The target is methionyl-tRNA formyltransferase from unclassified Candidatus Dadabacteria.

Target sequence: MRILFAGTPEFAVPSLEVLCDSSHEVIGLLSKPDRPRGRSRKPVWPETKKIAAERGVPVFQPQDLKTPEFEETLKALSPDLIAVVAYGKMLPTAMLDAPPFGCVNVHASLLPSYRGAAPINWAIAKGEKKTGVTIMQIDEEMDTGDILVQKKVQIGDEETAEELSKRLSLEGAQLLLQTIDSIAKDEISPVKQDPAAATYAPLISRKDGRVNWSRNAEEIKNLVRAMTPWPCAHTTLGGKNLKILRALSGPGEGRPGEIVSLRGESLDVATGNGILQILSLQIEGGRKMDAPEFKRGKKDLREGQFMGTSGSSLYPD

Starting minibinder: MFLSFEDYRDLQDAFDEAYERFGGVSYDDLWDLFDEHLEEYVESGGDFDAEEFQDELYEFIEEKLR

In silico complex, binder last:
């Protein structure tokens, strides 16, 4: 099958590689344009563009998919199928209709659960034990097309959103190839999504990482995992922002936000139920540290001190 | 709109540069303005462009500080 691959970031790389190594022909990569970086004035290539260059795959980086120029390019390419993985642009109707086998997408949830921008983060934040990847047909509405194939994946108890994303990119790549093979053999049975079962995973904002110490320790641990590496779970200590990068939950009592123990390998903070055992953190103006290093360096740190007492009006209770 | 981890890094860089630029705004107040602008940017239905976002963020903050 002649495949036009649309994808931009590292998440899309395993899928591009698997298709390039397959019996199918990747006739082009469609990616977002190169991005200038604030520290460097040189444009930075999309991760998929680096792979495409190594593999000899022609690269197309239109600013606008709705121009006559791109429509002419798409007609000249004449793909059998368009495979979309984290491309970052909505496909216009002309593009959806162009390939005879349609457009397919890799989505990092078990659709119709967690439609939207941040399915991996929110699955972890909500305490899910399982998630998955879905291969779906693309229609005019976001994440609503028919399901072609799904695969369930277990979420590790300490796994972060970034770690899970890497695993789901690999699982999605294999599932995508399997699905395209089945489409080529006319062995696919699309299933409509049930709109009543839909749940949503909206774009992550910085406020989503704010720790509410009145929650239980397990919920706060899940927030830490879900928001790493951005925006991170965050709170305040001594009037400064504090990012919590890695933590465990355990038994114990105290007032929510209270530092209850400075002994051992963790910084222990009471929650609404149980103890958050902070293992890695970063205070405003400092570097990432493990808890023992932080405790040695912060001489004013005391048991009975509270986190989350900044008095900011920015985070409603 | 779908954002990669690379895009989220660009958002953090945009905040850090705004914080240096707008020294009269508290850290927490700047994050509120940043999140408000991000919500509006996403609701516009366009594709994410880090340079465009950052330029519009500066205009947004300047307008709010008037």
């Amino acid at each position: 099958m002649r495949i036009l691959f649309a994808g931009t970031p590292e998440f899309a790389v395993p899928s591009l590689e698997v298709l390039c190594d397959s019996s199918h022909e990747v006739i082009g990569l469609l990616s977002k344009p190169d991005r200038p970086r604030g520290r460097s004035r040189k444009p930075v290539w999309p991760e998929t563009k680096k792979i495409a260059a190594e593999r000899g795959v022609p690269v197309f980086q239109p600013q606008d998919l709705k121009t006559p120029e791109f429509e002419e390019t798409l007609k000249a390419l004449s793909p059998d199928l368009i495979a979309v993985v984290a491309y970052g642009k909505m496909l216009p109707t002309a593009m959806l209709d162009a390939p005879p086998f349609g457009c397919v997408n890799v989505h990092a949830s078990l659709l119709p659960s967690y439609r939207g921008a941040a399915p991996i983060n929110w699955a972890i934040a909500k305490g899910e034990k399982k998630t998955g990847v879905t291969i779906m047909q693309i229609d005019e509405e976001m994440d609503t097309g028919d399901i072609l194939v799904q695969k369930k994946v277990q979420i590790g108890d300490e796994e972060t959103a970034e770690e899970l994303s890497k695993r789901l990119s690999l699982e999605g790549a294999q599932l995508l190839l399997q699905t395209i093979d089945s489409i080529a053999k006319d062995e696919i049975s699309p299933v409509k999504q049930d709109p009543a079962a839909a749940t949503y995973a909206p774009l992550i904002s910085r406020k989503d990482g704010r720790v509410n110490w009145s929650r239980n320790a397990e919920e706060i641990k899940n927030l830490v995992r879900a928001m790493t590496p951005w925006p991170c779970a965050h709170t305040t200590l001594g009037g400064k922002n504090l990012k919590i990068l890695r933590a465990l939950s355990g038994p114990g009592e105290g007032r929510p936000g209270e530092i209850v123990s400075l002994r051992g390998e963790s910084l222990d903070v009471a929650t609404g139920n149980g103890i958050l055992q902070i293992l890695s953190l970063q205070i405003e103006g400092g570097r990432k540290m493990d808890a023992p290093e932080f405790k040695r360096g912060k001489k004013d740190l005391r048991e009975g001190q509270f986190m989350g007492t900044s008095g900011s009006s920015l985070y409603p209770d | 709109m779908f954002l990669s981890f690379e895009d989220y890094r660009d958002l953090q860089d945009a905040f850090d540069e705004a914080y240096e630029r707008f020294g009269g705004v508290s850290y927490d107040d700047l994050w509120d303005l940043f999140d408000e602008h991000l919500e509006e940017y996403v609701e516009s239905g366009g594709d994410f462009d880090a340079e465009e976002f950052q330029d519009e963020l500066y205009e947004f903050i300047e307008e709010k500080l008037r």

All structures and outcomes here are computed, not measured.

Q: The first step mutates the starting binder with Ala14Ile and Tyr19Arg. Both sit in helix 1, where Ala14 makes no lasting contact and Tyr19 grazes target Glu284. How does the pair fare?

A: It underperforms in silico, so the start remains the current lead. Arg19 forms a salt bridge with target Glu284, but binder Gln12 loses its hydrogen bond to target Trp230, and binder Leu38 leaves target Leu203. Those losses may outweigh the new charge pairing.

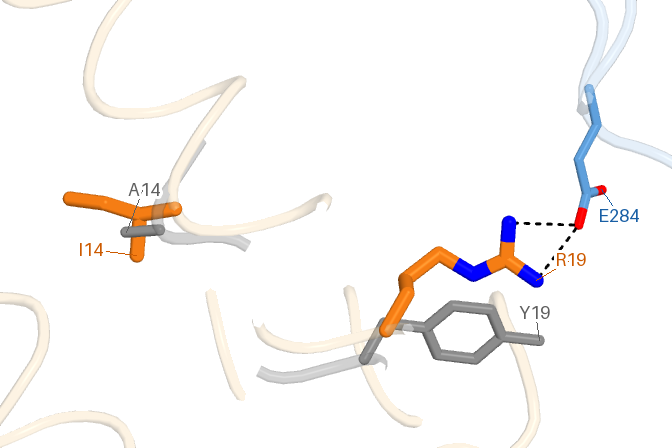
Tyr19Arg and Ala14Ile with target Glu284, showing old side chains in gray, new ones in orange and target residues in blue. Dashes in these pictures mark polar contacts in a single prediction; the text counts only contacts that most of the models share.

Q: What follows from Phe5Val, Asp10Gly and Asp35Tyr? In helix 1, Phe5 rests against target Ala161, Glu162, Ser165 and Pro229, and Asp10 pairs with target Arg35 and Arg37. In helix 2, Asp35 hydrogen-bonds to the backbone of target Arg206 and Lys207.

A: A large predicted loss, and the mutations are dropped. The binder cannot be placed reliably. Shrinking an aromatic group, removing acids and putting glycine in a helix could each contribute.

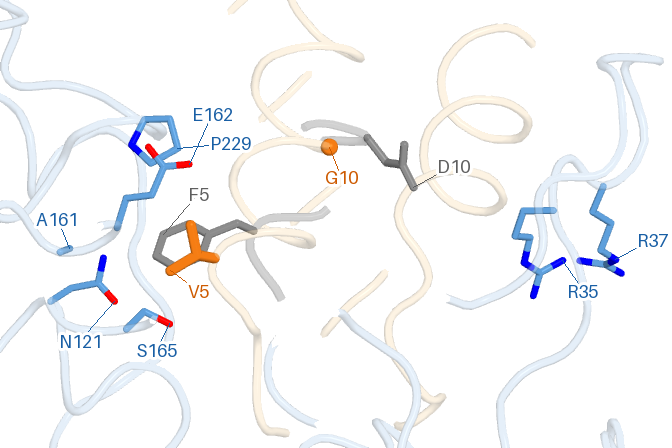
Phe5Val and Asp10Gly with target Arg35, Arg37, Glu162 and Pro229.

Q: Binder Glu39, in helix 2, brushes target Lys207, while loop residue Asp47 forms a salt bridge with target Lys89. What do Glu39Phe and Asp47Asn do?

A: The calculation disfavors them, and neither is kept. Phe39 finds no stable partner. Asn47 still touches target Lys89 and bonds to the backbone of target Met90, but the neutral amide gives up the salt bridge, one plausible cost.

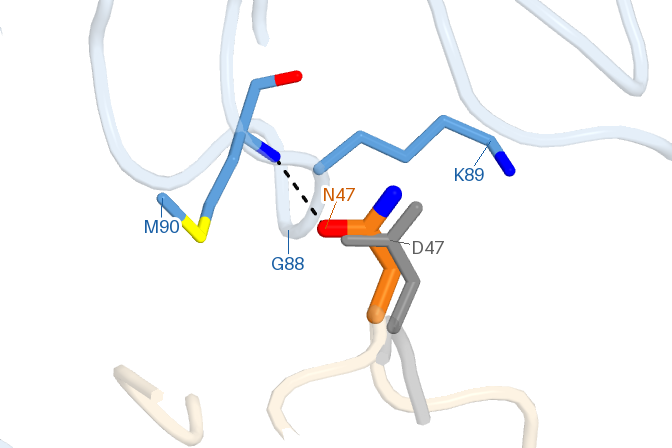
Asp47Asn with target Gly88, Lys89 and Met90.

Q: How do Phe2Met and Asp35Ala compare? Phe2, in the binder's opening loop, lies against target Ala86, and Asp35 holds the target backbone at Arg206 and Lys207.

A: This variant scores below the current lead and is set aside. Its placement is uncertain. Alanine cannot make aspartate's side-chain hydrogen bonds, which may matter, though Met2 could share the blame.

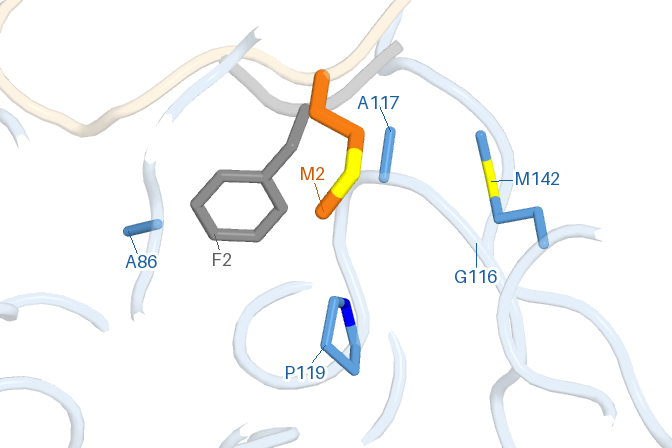
Phe2Met with target Ala86, Ala117 and Met142.

Q: What about Phe15Ala and Tyr19Ala in helix 1, with Gln54Glu in helix 3? Of the old residues, only Tyr19 reaches the target, skimming its Glu284.

A: The design outperforms in silico and becomes the current lead. Ala15 lightly meets target Arg206 and Trp230, while Ala19 and Glu54 have no regular partners. Binder Asp16 gains a salt bridge to target Lys243, and binder Arg9 settles against target Pro229, although some other contacts go. Removing bulky rings may let helix 1 reseat.

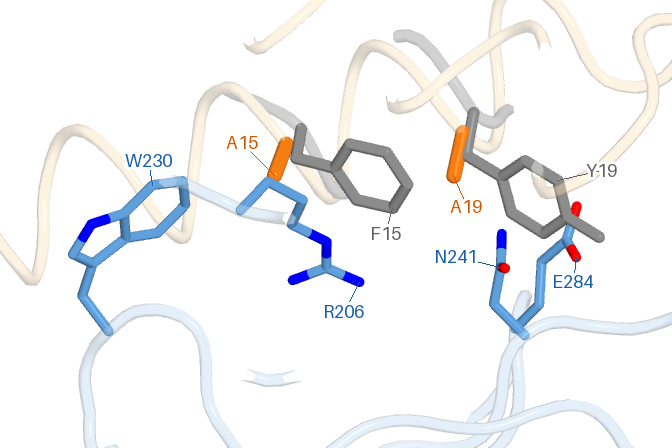
Tyr19Ala and Phe15Ala with target Arg206, Trp230 and Glu284, the old binder overlaid on the new pose.

Q: Binder Phe2 now sits against target Gly88, and Val42 of helix 2 against target Leu203. What is the effect of Phe2Glu with Val42Ala?

A: By the model, the result is more likely to bind, and both mutations carry forward. The new side chains make only glancing contact. However, binder Met1 now meets target Leu203, and binder Tyr8 and Tyr27 hydrogen-bond to target Asn121 and Arg206, respectively. Smaller residues perhaps make room for these interactions.

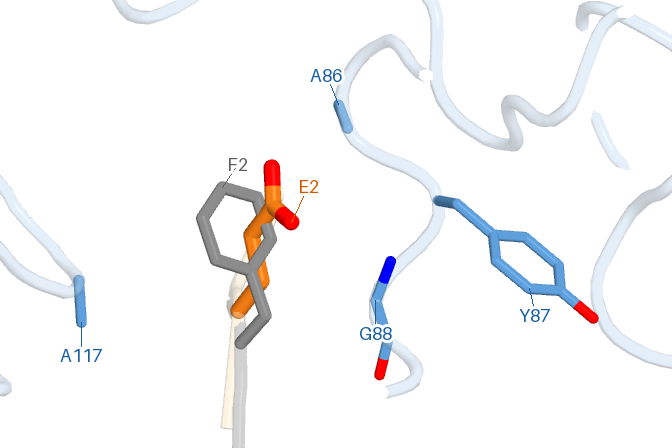
Phe2Glu with target Ala86, Tyr87 and Gly88.

Q: This step combines Ala42Val with Glu51Leu. Ala42 just reaches target Leu203, and Glu51, in helix 3, pairs with target Arg41. Which way does it go?

A: It is a predicted loss, leaving the current lead unchanged. Leu51 loses the salt bridge. Val42 returns to target Leu203, and the contacts just gained by binder Met1, Tyr8 and Tyr27 vanish. That reversal suggests they depend on a small residue at position 42, though neither step isolates it.

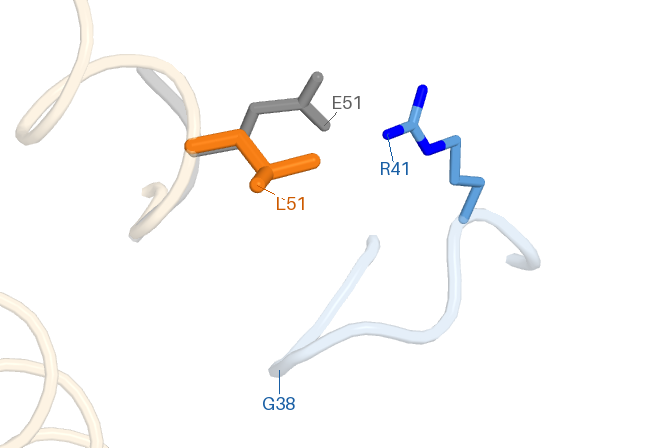
Glu51Leu with target Gly38 and Arg41.

Q: Binder Glu17 in helix 1, Ser26 in a loop and Glu39 in helix 2 currently lack persistent target contacts. What comes of Glu17Asp, Ser26Glu and Glu39Ala?

A: The calculation favors the set, making it the current lead. Asp17 and binder Asp13 form salt bridges with target Arg39, and binder Asp10 bonds to the backbone of target Gly38, while binder Glu51 releases target Arg41. Glu26 and Ala39 stay unengaged. The shorter acid may fit this arginine-rich loop better, but the credit belongs to the whole set.

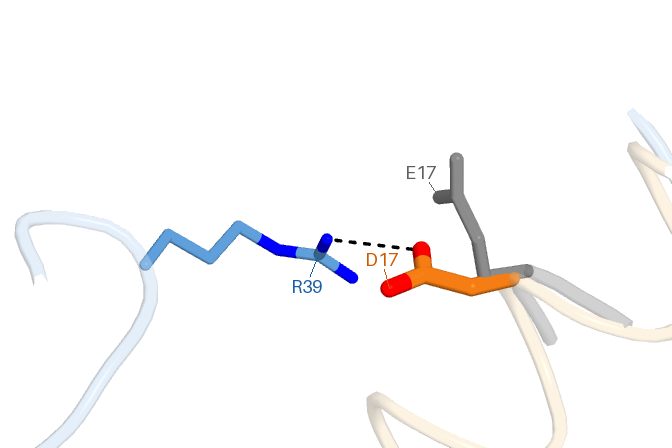
Glu17Asp with target Arg39.

Q: How do Leu11Gly, Asp17Tyr and Phe48Val fare? Leu11, in helix 1, leans on target Trp230, Asp17 pairs with target Arg39, and the backbone of loop residue Phe48 bonds to target Arg35.

A: They score far below the current lead and are discarded. With no dependable pose, contacts cannot explain why. Glycine probably weakens both the helix and its hydrophobic packing, and tyrosine lacks the charge that suits arginine.

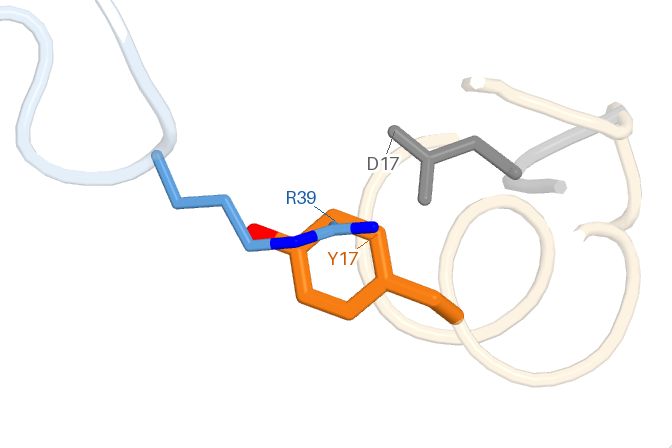
Asp17Tyr with target Arg39, the variant overlaid on the earlier design's pose.

Q: What happens with Phe5His, Glu6Asn and Trp31Gln? Phe5 occupies the target patch around Glu162 and Pro229, Glu6 lies near the like-charged target Glu47, and Trp31, in helix 2, rests on target Arg206.

A: The model finds this variant much less likely to bind, so it is dropped. No trustworthy arrangement emerges. Any relief of charge repulsion is presumably outweighed by trading large hydrophobic rings for more polar groups.

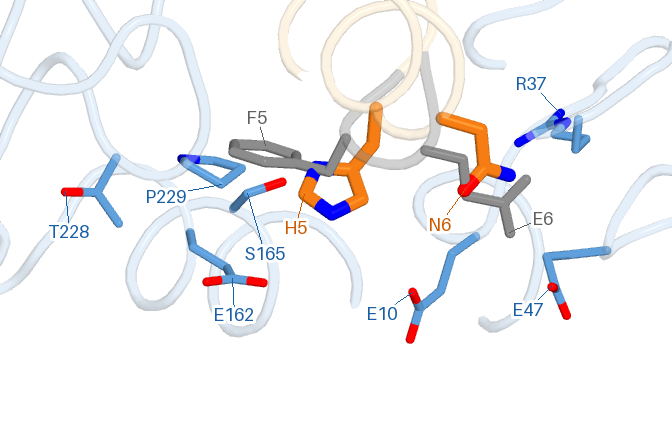
Phe5His and Glu6Asn with target Glu47, Glu162, Ser165 and Pro229.

Q: Binder Tyr8, in helix 1, hydrogen-bonds to target Asn121 and touches target Trp230. Binder Glu40 in helix 2 and Gly46 in a loop have no consistent partners. What do Tyr8Met, Glu40Gln and Gly46Asp change?

A: The result is about level in silico, and the current lead stays. Met8 keeps the contact with target Trp230 without the hydrogen bond, suggesting that packing matters more here than the hydroxyl.

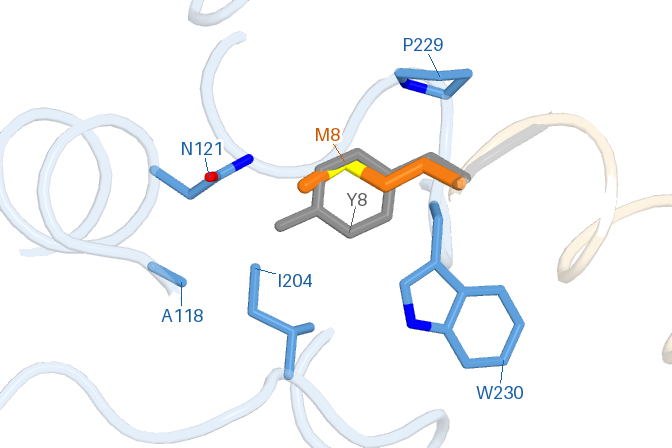
Tyr8Met with target Asn121 and Trp230.

Q: Binder Glu2 now touches target Ala117, near the like-charged target Asp143, and binder Phe5 still covers the target's Pro229 patch. How do Glu2Trp and Phe5Pro perform?

A: They are strongly disfavored by the calculation and are not kept. Trp2 reaches target Gly88 and Met142, while Pro5 leaves the patch for target Pro9. Binder Met1, Tyr8 and Asp13 also lose contacts. Losing the phenyl ring is a likely cause, consistent with the valine and histidine variants.

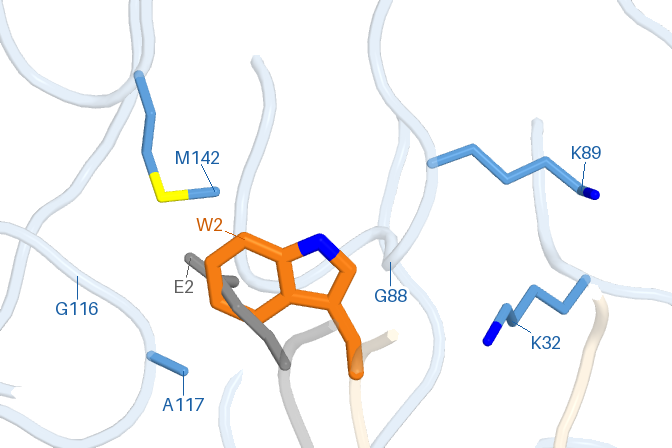
Glu2Trp with target Gly88, Ala117 and Met142.

Q: In binder helix 1, Leu11 and Gln12 both lie against target Trp230, and Asp17 pairs with target Arg39. What results from Leu11Phe, Gln12Asn and Asp17Trp?

A: The variant underperforms by a wide margin in silico and is rejected. Its position on the target is unresolved. Reshaped side chains may fit poorly around target Trp230, and an aromatic residue again replaces the acid at binder position 17.

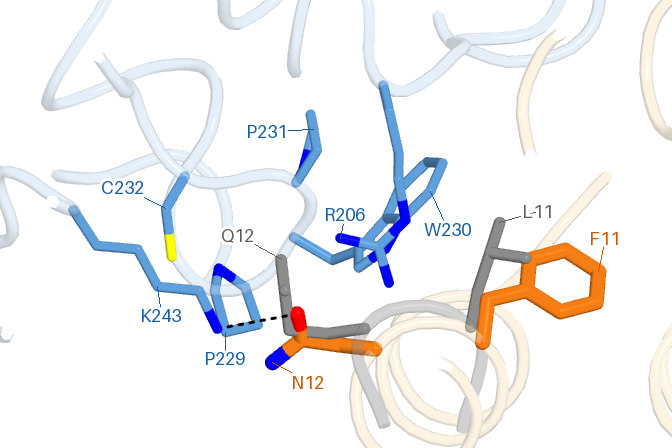
Gln12Asn and Leu11Phe with target Pro229, Trp230 and Pro231.

Q: What of Asp13Ile, Phe34Arg and Asp47Glu? Asp13 in helix 1 pairs with target Arg39, Phe34 in helix 2 contacts target Trp230, and loop residue Asp47 bridges target Lys32 and Lys89.

A: The predicted loss is large, and the current lead stands. The model settles on no clear complex. Removing an acid and adding arginine probably suits this basic surface poorly, and the effect of the longer Glu47 cannot be separated out.

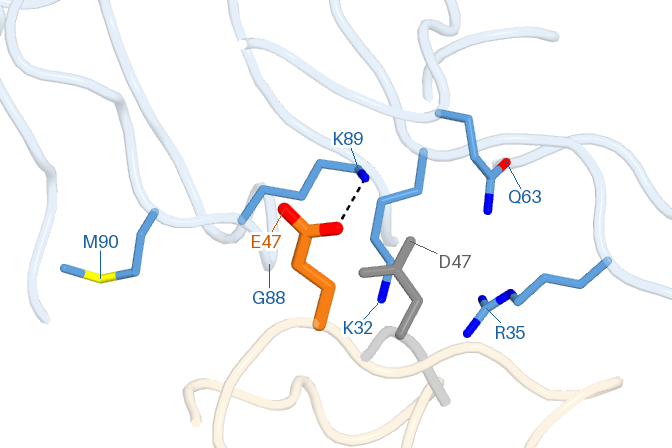
Asp47Glu with target Lys32, Arg35 and Lys89.

The best design overall carries Phe2Glu, Phe15Ala, Glu17Asp, Tyr19Ala, Ser26Glu, Glu39Ala, Val42Ala and Gln54Glu. It scores far above the start, with a confidently predicted interface.

Final sequence: MELSFEDYRDLQDAADDAAERFGGVEYDDLWDLFDEHLAEYAESGGDFDAEEFEDELYEFIEEKLR

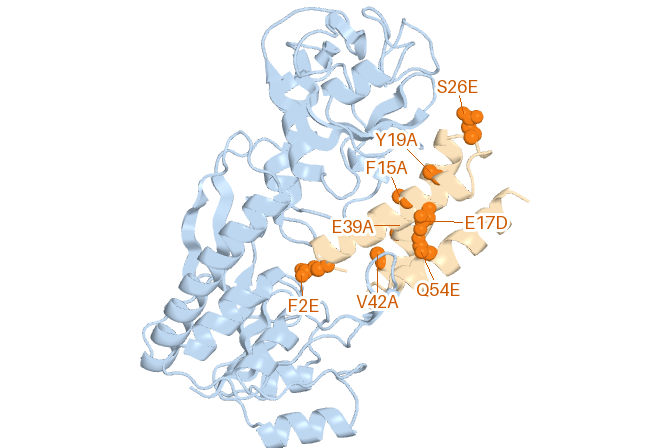
The final complex, with the target in pale blue, the binder in pale orange and side chains that differ from the start as orange spheres.

The predictions favor a hydrophobic center bordered by acids. Binder Phe5 covers target Ala161, Glu162, Ser165 and Pro229. Binder Tyr8, Leu11, Gln12, Ala15 and Phe34 surround target Trp230, with methionine apparently tolerated at position 8. Binder Met1, Leu3 and Leu38 meet target Leu203, and binder Trp31 lies on target Arg206.

Around that center, the model favors aspartates at binder positions 7, 10, 13 and 17, facing the target's Arg35, Arg37 and Arg39. Binder Asp16 pairs with target Lys243, binder Asp47 with target Lys32 and Lys89, and binder Asp35 holds the target backbone at Arg206 and Lys207. Alanine at binder positions 15, 19 and 42 accompanies predicted gains.

The calculations argue against replacing binder Phe5, putting glycine in helix 1, making the aromatic contacts polar, or removing acids that engage the target. Because every step combines mutations, these preferences for single positions remain inferences.